Side-chain changes in a minibinder against a VapC family toxin

The target was a VapC family toxin from a type II toxin-antitoxin system of Gammaproteobacteria.

Target sequence: MIVLDTHILIWWLSGCHKLSTAARNAIEQEQKNNGCLIVSTITSWEIAMLVNRGRLNLTMDLDSWLGFAQQVDSLHFEPLSNKVAIESTRLPGQFHKDPADRIIVALSRSLAAPLVTADEKILTYSHVKTISQEADRE

Starting binder sequence: MRRVTREDARRIVERLGGFVLALVLHDDDEPIISFISAGPIDRERALELLDEARIRARVDVKTLRLRPR

Predicted starting complex, target first:
């Protein structure tokens, strides 16, 4: 079981070259092991915001696109629970205030599942287990 | 070359046939067009169709496995 943040999901579903080999291998290995790729429903909100702001353009309506994503094998959209919502306000140590990042981190912690992310603020947060999205630095 | 539109993308999907389930247009300084399908996608054919439409974009291709039903 692994958790994907919003950009990782978009890059993986679209085959975008920005998804690192390490992140792709982690996702594929989870699928081969009959594991689950977990995405918070807050990611649906983030995708909606990206579309609304012109940062992501889809050739189908958002509801249809998300309906397609929910049919993808091994991919599960986890509804935001009260427990995860409350825990997102109680994350230990210092972590930035972005609600979506806090909710995704809280979900990863509650599931004891590592989080695949490219976000430097999450990667440097010591209270969540991450799988590196680090691209080839050369 | 010109900016890709949703109409352009729909025409490309129609000409690729019934194998393309979705087309994603990434908006940034380096436009990326992603073809997503449950079946195989002919990357070379997609590039030809983009060239015919005079669209400059990086092309990414993804085949996804859907849940059995």
């Amino acid at each position: 079981m692994i958790v994907l943040d919003t950009h990782i999901l978009i890059w993986w579903l679209s085959g975008c070259h920005k998804l690192s080999t390490a992140a792709r291998n982690a996702i594929e290995q989870e699928q081969k092991n009959n594991g689950c790729l977990i995405v918070s429903t807050i990611t649906s909100w983030e995708i909606a915001m990206l579309v609304n702001r012109g940062r992501l353009n889809l050739t189908m309506d958002l509801d249809s696109w998300l309906g397609f994503a929910q049919q993808v094998d091994s991919l599960h959209f986890e509804p935001l629970s009260n427990k995860v919502a409350i825990e997102s306000t109680r994350l230990p140590g210092q972590f930035h205030k972005d609600p979506a990042d806090r909710i995704i981190v809280a979900l990863s912690r509650s599931l004891a599942a590592p989080l695949v992310t490219a976000d430097e603020k999450i990667l440097t947060y010591s209270h969540v287990k991450t799988i590196s999205q680090e691209a080839d630095r050369e | 070359m010109r900016r890709v539109t949703r109409e352009d993308a729909r025409r490309i999907v129609e000409r690729l046939g019934g194998f393309v389930l979705a087309l994603v247009l990434h908006d940034d300084d380096e436009p990326i067009i992603s073809f997503i399908s449950a079946g195989p996608i002919d990357r070379e054919r997609a590039l030809e169709l983009l060239d015919e439409a005079r669209i400059r974009a990086r092309v990414d291709v993804k085949t996804l496995r859907l849940r059995p039903r």

Every structure and every effect on binding described here was predicted by computer rather than measured.

The first candidate carried K62N, in the binder's third strand, where the lysine had rested against target W12, S14 and G15. When it was introduced, the predicted complex was about as tight as before, and the starting design remained the reference. The variant could not be placed reliably, so the asparagine's contacts were unknown.

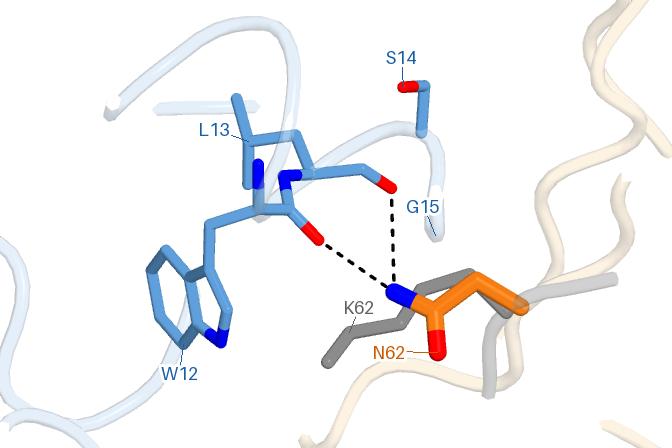
K62N beside target W12, L13, S14 and G15, with the old side chain gray, the new one orange and target residues blue. In every panel, a dashed line is a polar contact in that particular model; only those that persist from model to model count as bonds in the text.

R58V, in the same strand, replaced an arginine that lay against target H17 and hydrogen-bonded to it. The computed verdict on binding was unfavorable. No dependable structure emerged, though valine was probably too short to reach H17.

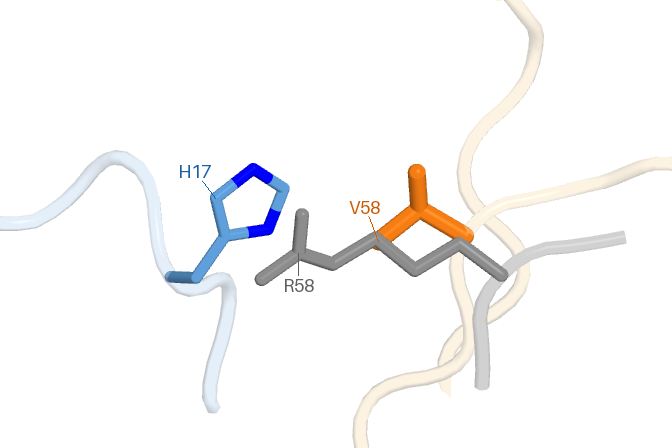
R58V with target H17.

I32E put a carboxylate in the second strand, where isoleucine had also touched target H17. With it installed, the design was predicted to be an inferior binder. Its position on the target was uncertain, but a charge may have been costly where a nonpolar side chain had covered the histidine.

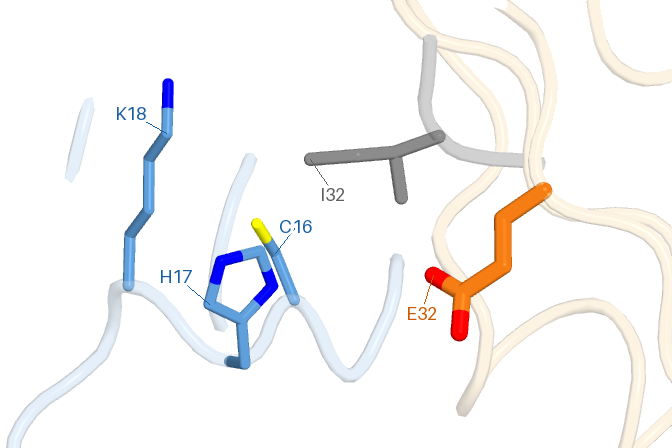
I32E, laid onto the earlier design's pose, near target C16, H17 and K18.

V24I enlarged a first-strand valine that only grazed target L56 and N57. When this change was made, the modelled complex was far tighter, and the candidate became the reference. Binder I24 packed against target N57 and formed a backbone-to-backbone hydrogen bond with it, while binder H26 gained packing on target R55. Binder R58 lost its hydrogen bond to target H17, and binder K62 its contact with target W12. Since valine has the same backbone groups, the larger side chain probably helped indirectly, by seating the strand against the target's own.

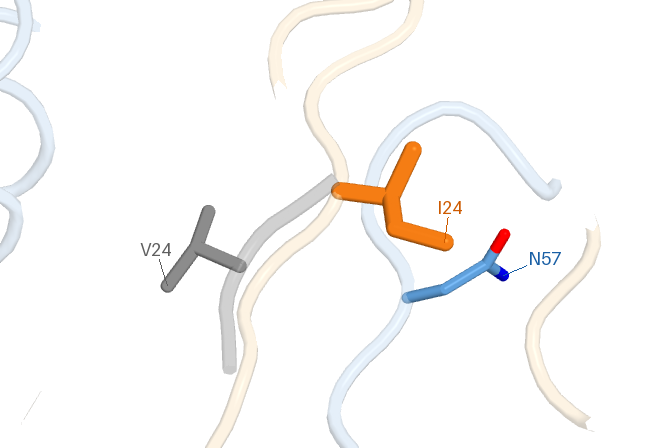
V24I at target N57, with the old binder laid onto the new pose.

D27E lengthened a loop aspartate that formed a salt bridge with target K18. For this change, the predicted effect on binding was strongly unfavorable. The glutamate kept the bridge and added a hydrogen bond to target H7. Elsewhere some contacts formed, while binder K62 left target L13. These shifts did not explain so large a drop.

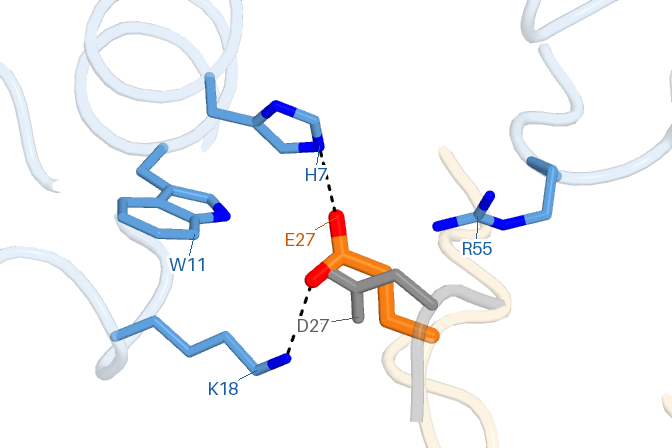
D27E among target H7, W11, K18 and R55.

H26D/L64R altered two sites. Binder H26 had made backbone and packing contacts with target R55 and a hydrogen bond to target N57, while binder L64 had nestled against target L13, F68 and V72. With both installed, the design was expected to bind far more weakly. It had no reliable placement. A charge in the leucine's hydrophobic patch was a plausible cause, but neither change was tested alone.

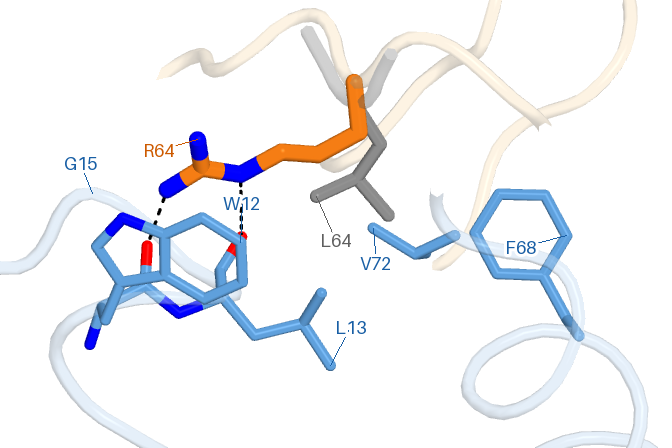
L64R near target L13, F68 and V72.

R67E reversed a charge near the binder's C-terminus. The arginine had hydrogen-bonded to the backbone of target Q70 and L75, touched target V72, and paired its own backbone with that of target Q71. When glutamate was introduced, the predicted complex was far weaker. Its geometry was unresolved, but a carboxylate cannot donate hydrogen bonds to backbone carbonyls as arginine does, which may have mattered.

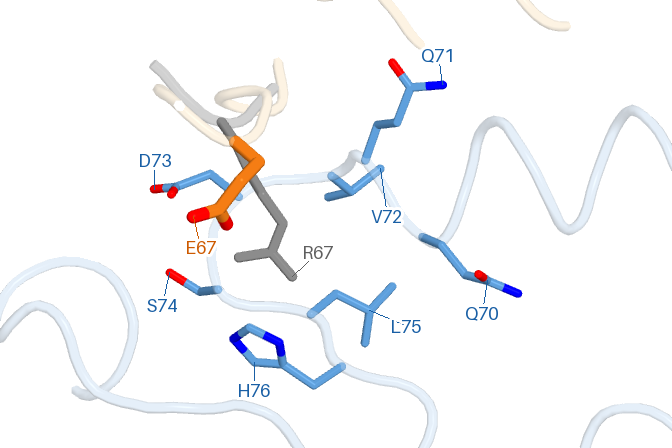
R67E alongside target Q70 through H76.

R67H offered a histidine in place of the same arginine and its bonds to the target backbone. The computed binding verdict was strongly unfavorable. No trustworthy arrangement was found. Histidine can donate a hydrogen bond, but it probably lacked the reach.

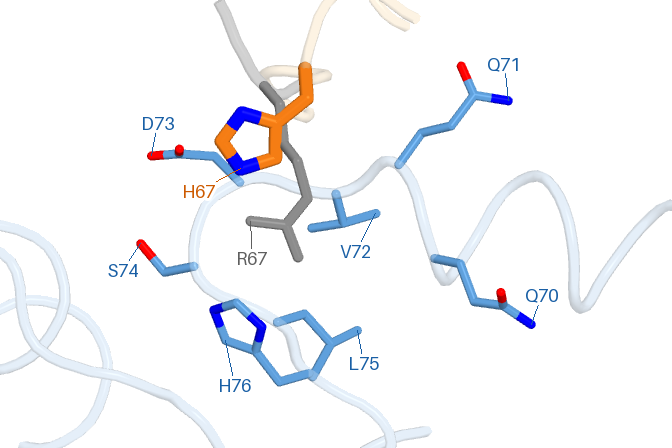
R67H alongside target Q70 through H76.

R67T placed a small hydroxyl side chain where that arginine had spanned target Q70 to L75. With threonine installed, the model indicated a much poorer binder. The backbone bond to target Q71 survived, and binder F19 and I36 gained contact with target F68, but the arginine's other contacts vanished. Taken together, the replacements suggested that this site needed a long hydrogen-bond donor.

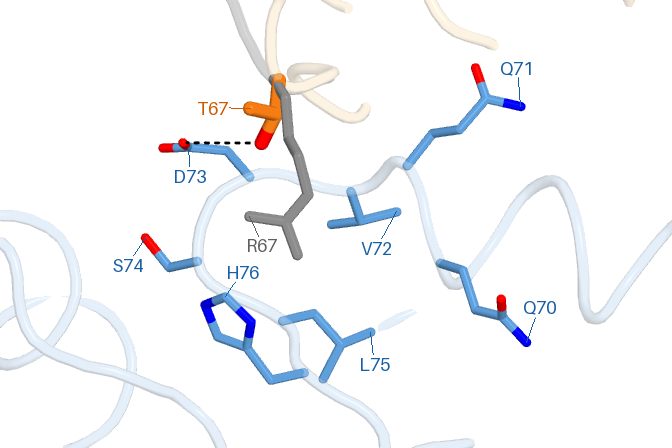
R67T alongside target Q70 through H76.

L21Q made a first-strand position polar, where leucine had leaned on target M60 and W65. When it was introduced, the predicted complex was tighter, and this candidate, which retained V24I, became the reference. Glutamine still touched target M60 and now hydrogen-bonded to target W65, while binder R10 gained contact with target T59. The amide probably suited a site that offered both packing and polar partners.

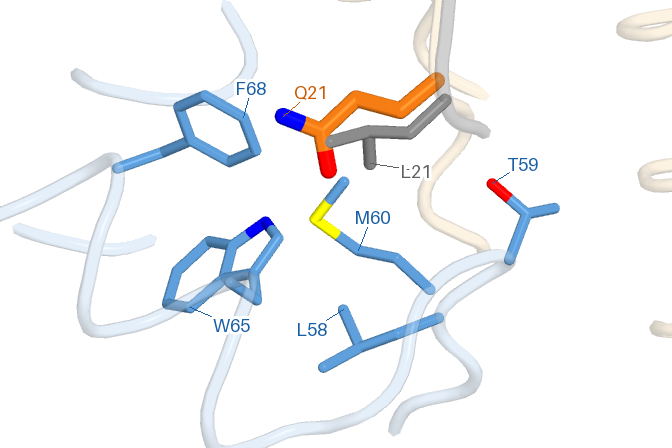
L21Q near target T59, M60 and W65.

D27E was then tried on this reference, in which the aspartate only brushed target H7, K18 and R55. Here the predicted verdict on binding was neutral. Glutamate packed against and hydrogen-bonded to target H7 and formed a salt bridge with target R55, but binder Q21 lost its bond to target W65. Gains and losses may have cancelled, and the effect of this change evidently depended on its background.

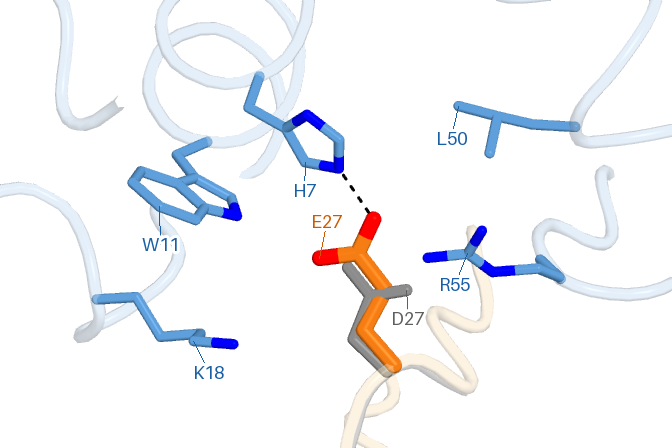
D27E among target H7, W11, K18, L50 and R55.

K62T shortened the lysine that now lay along target L13, S14 and G15. With it in place, the design was predicted to be a far inferior binder. Threonine kept target S14 and G15 but missed L13, and binder R6, R10 and Q21 lost contacts with target N57, T59 and W65, respectively. Because the short asparagine had been tolerated in the starting design, threonine's branching close to the backbone may have mattered more than its length.

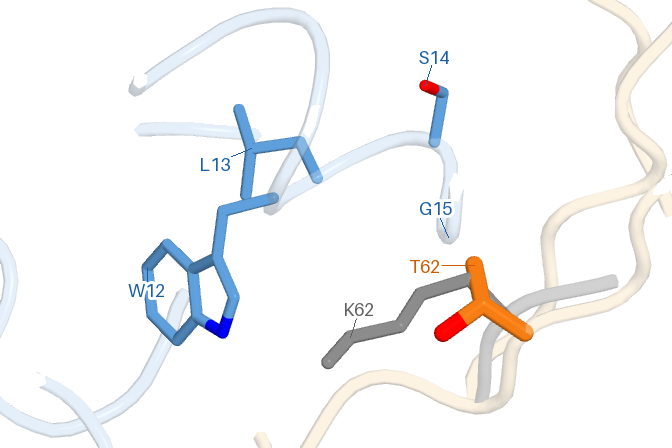
K62T beside target W12, L13, S14 and G15.

R65L/L66H changed neighbors in the binder's tail. R65 had touched target D73 and shared a backbone hydrogen bond with it, and L66 had covered target Q71 and V72. When the pair was introduced, the modelled complex was far weaker. With no dependable structure and no single changes to compare, the loss could not be assigned to either.

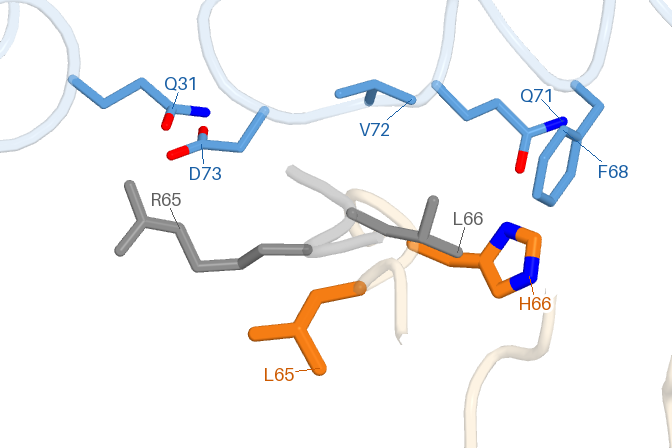
R65L/L66H near target F68, Q71, V72 and D73.

R10I/F19G replaced a first-helix arginine that touched target T59 and a loop phenylalanine with no lasting target contact. For the pair, the computed binding verdict was favorable, and the candidate became the reference. Binder I10 still packed on target T59, G19 made no steady contact, and Q21 switched its hydrogen bond from target W65 to T59. Nonpolar packing or a more flexible loop may have helped, but the changes were not separated.

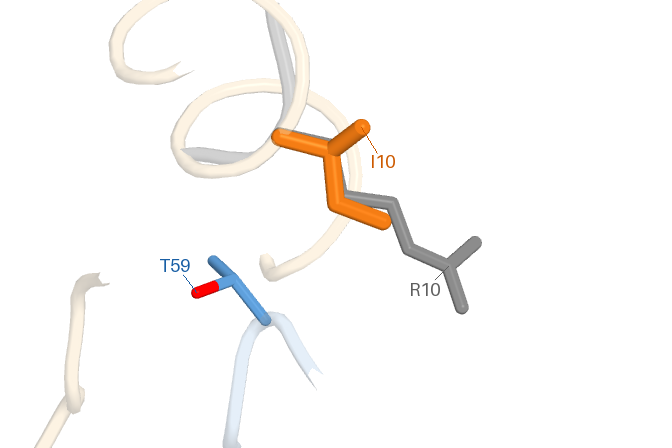
R10I with target T59.

D27Y put an aromatic ring in place of the aspartate, which in this reference formed a salt bridge with target K18. With tyrosine installed, the design was predicted to be an equivalent binder, and it was not kept. The tyrosine lay against target K18 and hydrogen-bonded to target W11, perhaps making up for the bridge.

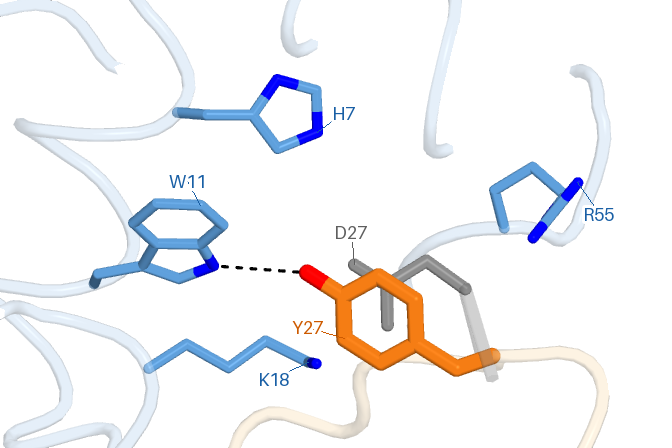
D27Y among target H7, W11, K18 and R55.

D27N removed the charge that paired with target K18 while preserving the side chain's size. When it was introduced, the computed binding was essentially unchanged, and the reference stood. Asparagine only skimmed target K18 and R55, while binder R65 gained a salt bridge with target D73. The charge at binder position 27 therefore seemed dispensable.

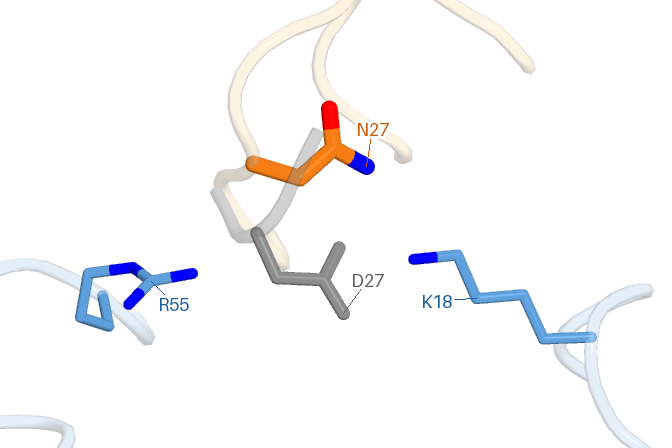
D27N with target K18 and R55.

S34I/R58G replaced a second-strand serine that touched target S14 and hydrogen-bonded to its backbone, along with the arginine resting on target H17. The predicted verdict on binding was strongly unfavorable. The binder could not be positioned with confidence. Loss of the hydroxyl, crowding by isoleucine or a strand loosened by glycine could each have contributed.

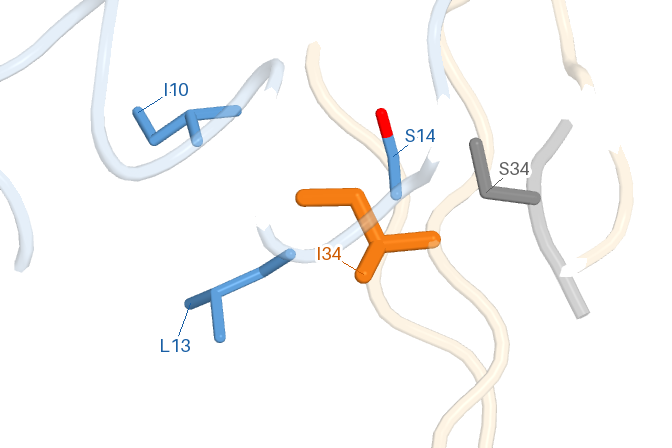
S34I near target I10, L13 and S14.

K62F substituted a ring for the lysine lying across target W12, L13, S14 and G15. With it installed, the design was expected to be a poorer binder. Phenylalanine touched the same residues, but binder L64 lost contact with target L13, and binder L66 with target F68. Like threonine, it may have disturbed how the rest of the binder sat.

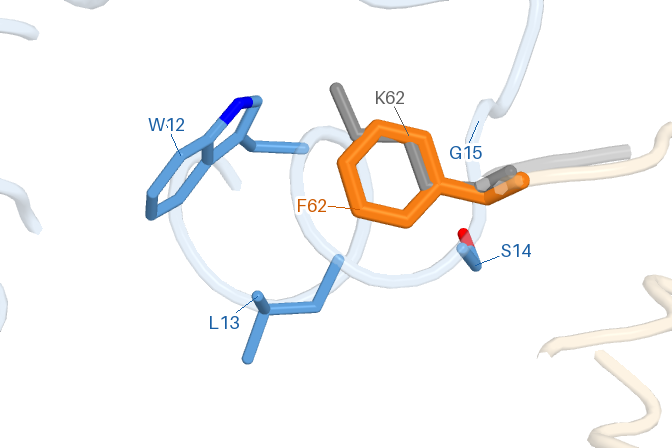
K62F beside target W12, L13, S14 and G15.

The best design overall carried R10I/F19G/L21Q/V24I. Its interface was modelled with confidence, and it was predicted to bind far better than the start.

Final binder sequence: MRRVTREDAIRIVERLGGGVQALILHDDDEPIISFISAGPIDRERALELLDEARIRARVDVKTLRLRPR

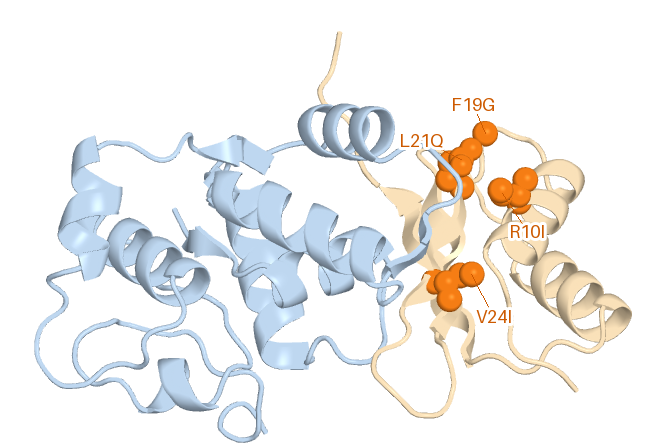
The final complex, with the target pale blue, the binder pale orange and the side chains that differ from the start as orange spheres.

The predictions favored a binder whose first strand and following loop paired with the target backbone, through binder A22, I24 and H26 against target T59, N57 and R55. Along that strand, isoleucine was preferred to valine at position 24, and glutamine, which could both pack and hydrogen-bond, to leucine at 21. Binder I10 and G19 were supported only as a pair. In the tail, binder position 67 called for arginine, probably for its long reach to the target backbone.

The favored design also covered target H17 with binder I32 and R58, bonded to target S14 through binder S34, and set binder L64 and L66 against the hydrophobic surface around target F68, although these last three were only changed alongside other residues. Binder position 27 tolerated several side chains, but none improved on aspartate. The predictions argued against an acid at binder position 32, valine at 58, threonine or phenylalanine in place of the flexible lysine at 62, and shorter or acidic side chains at 67.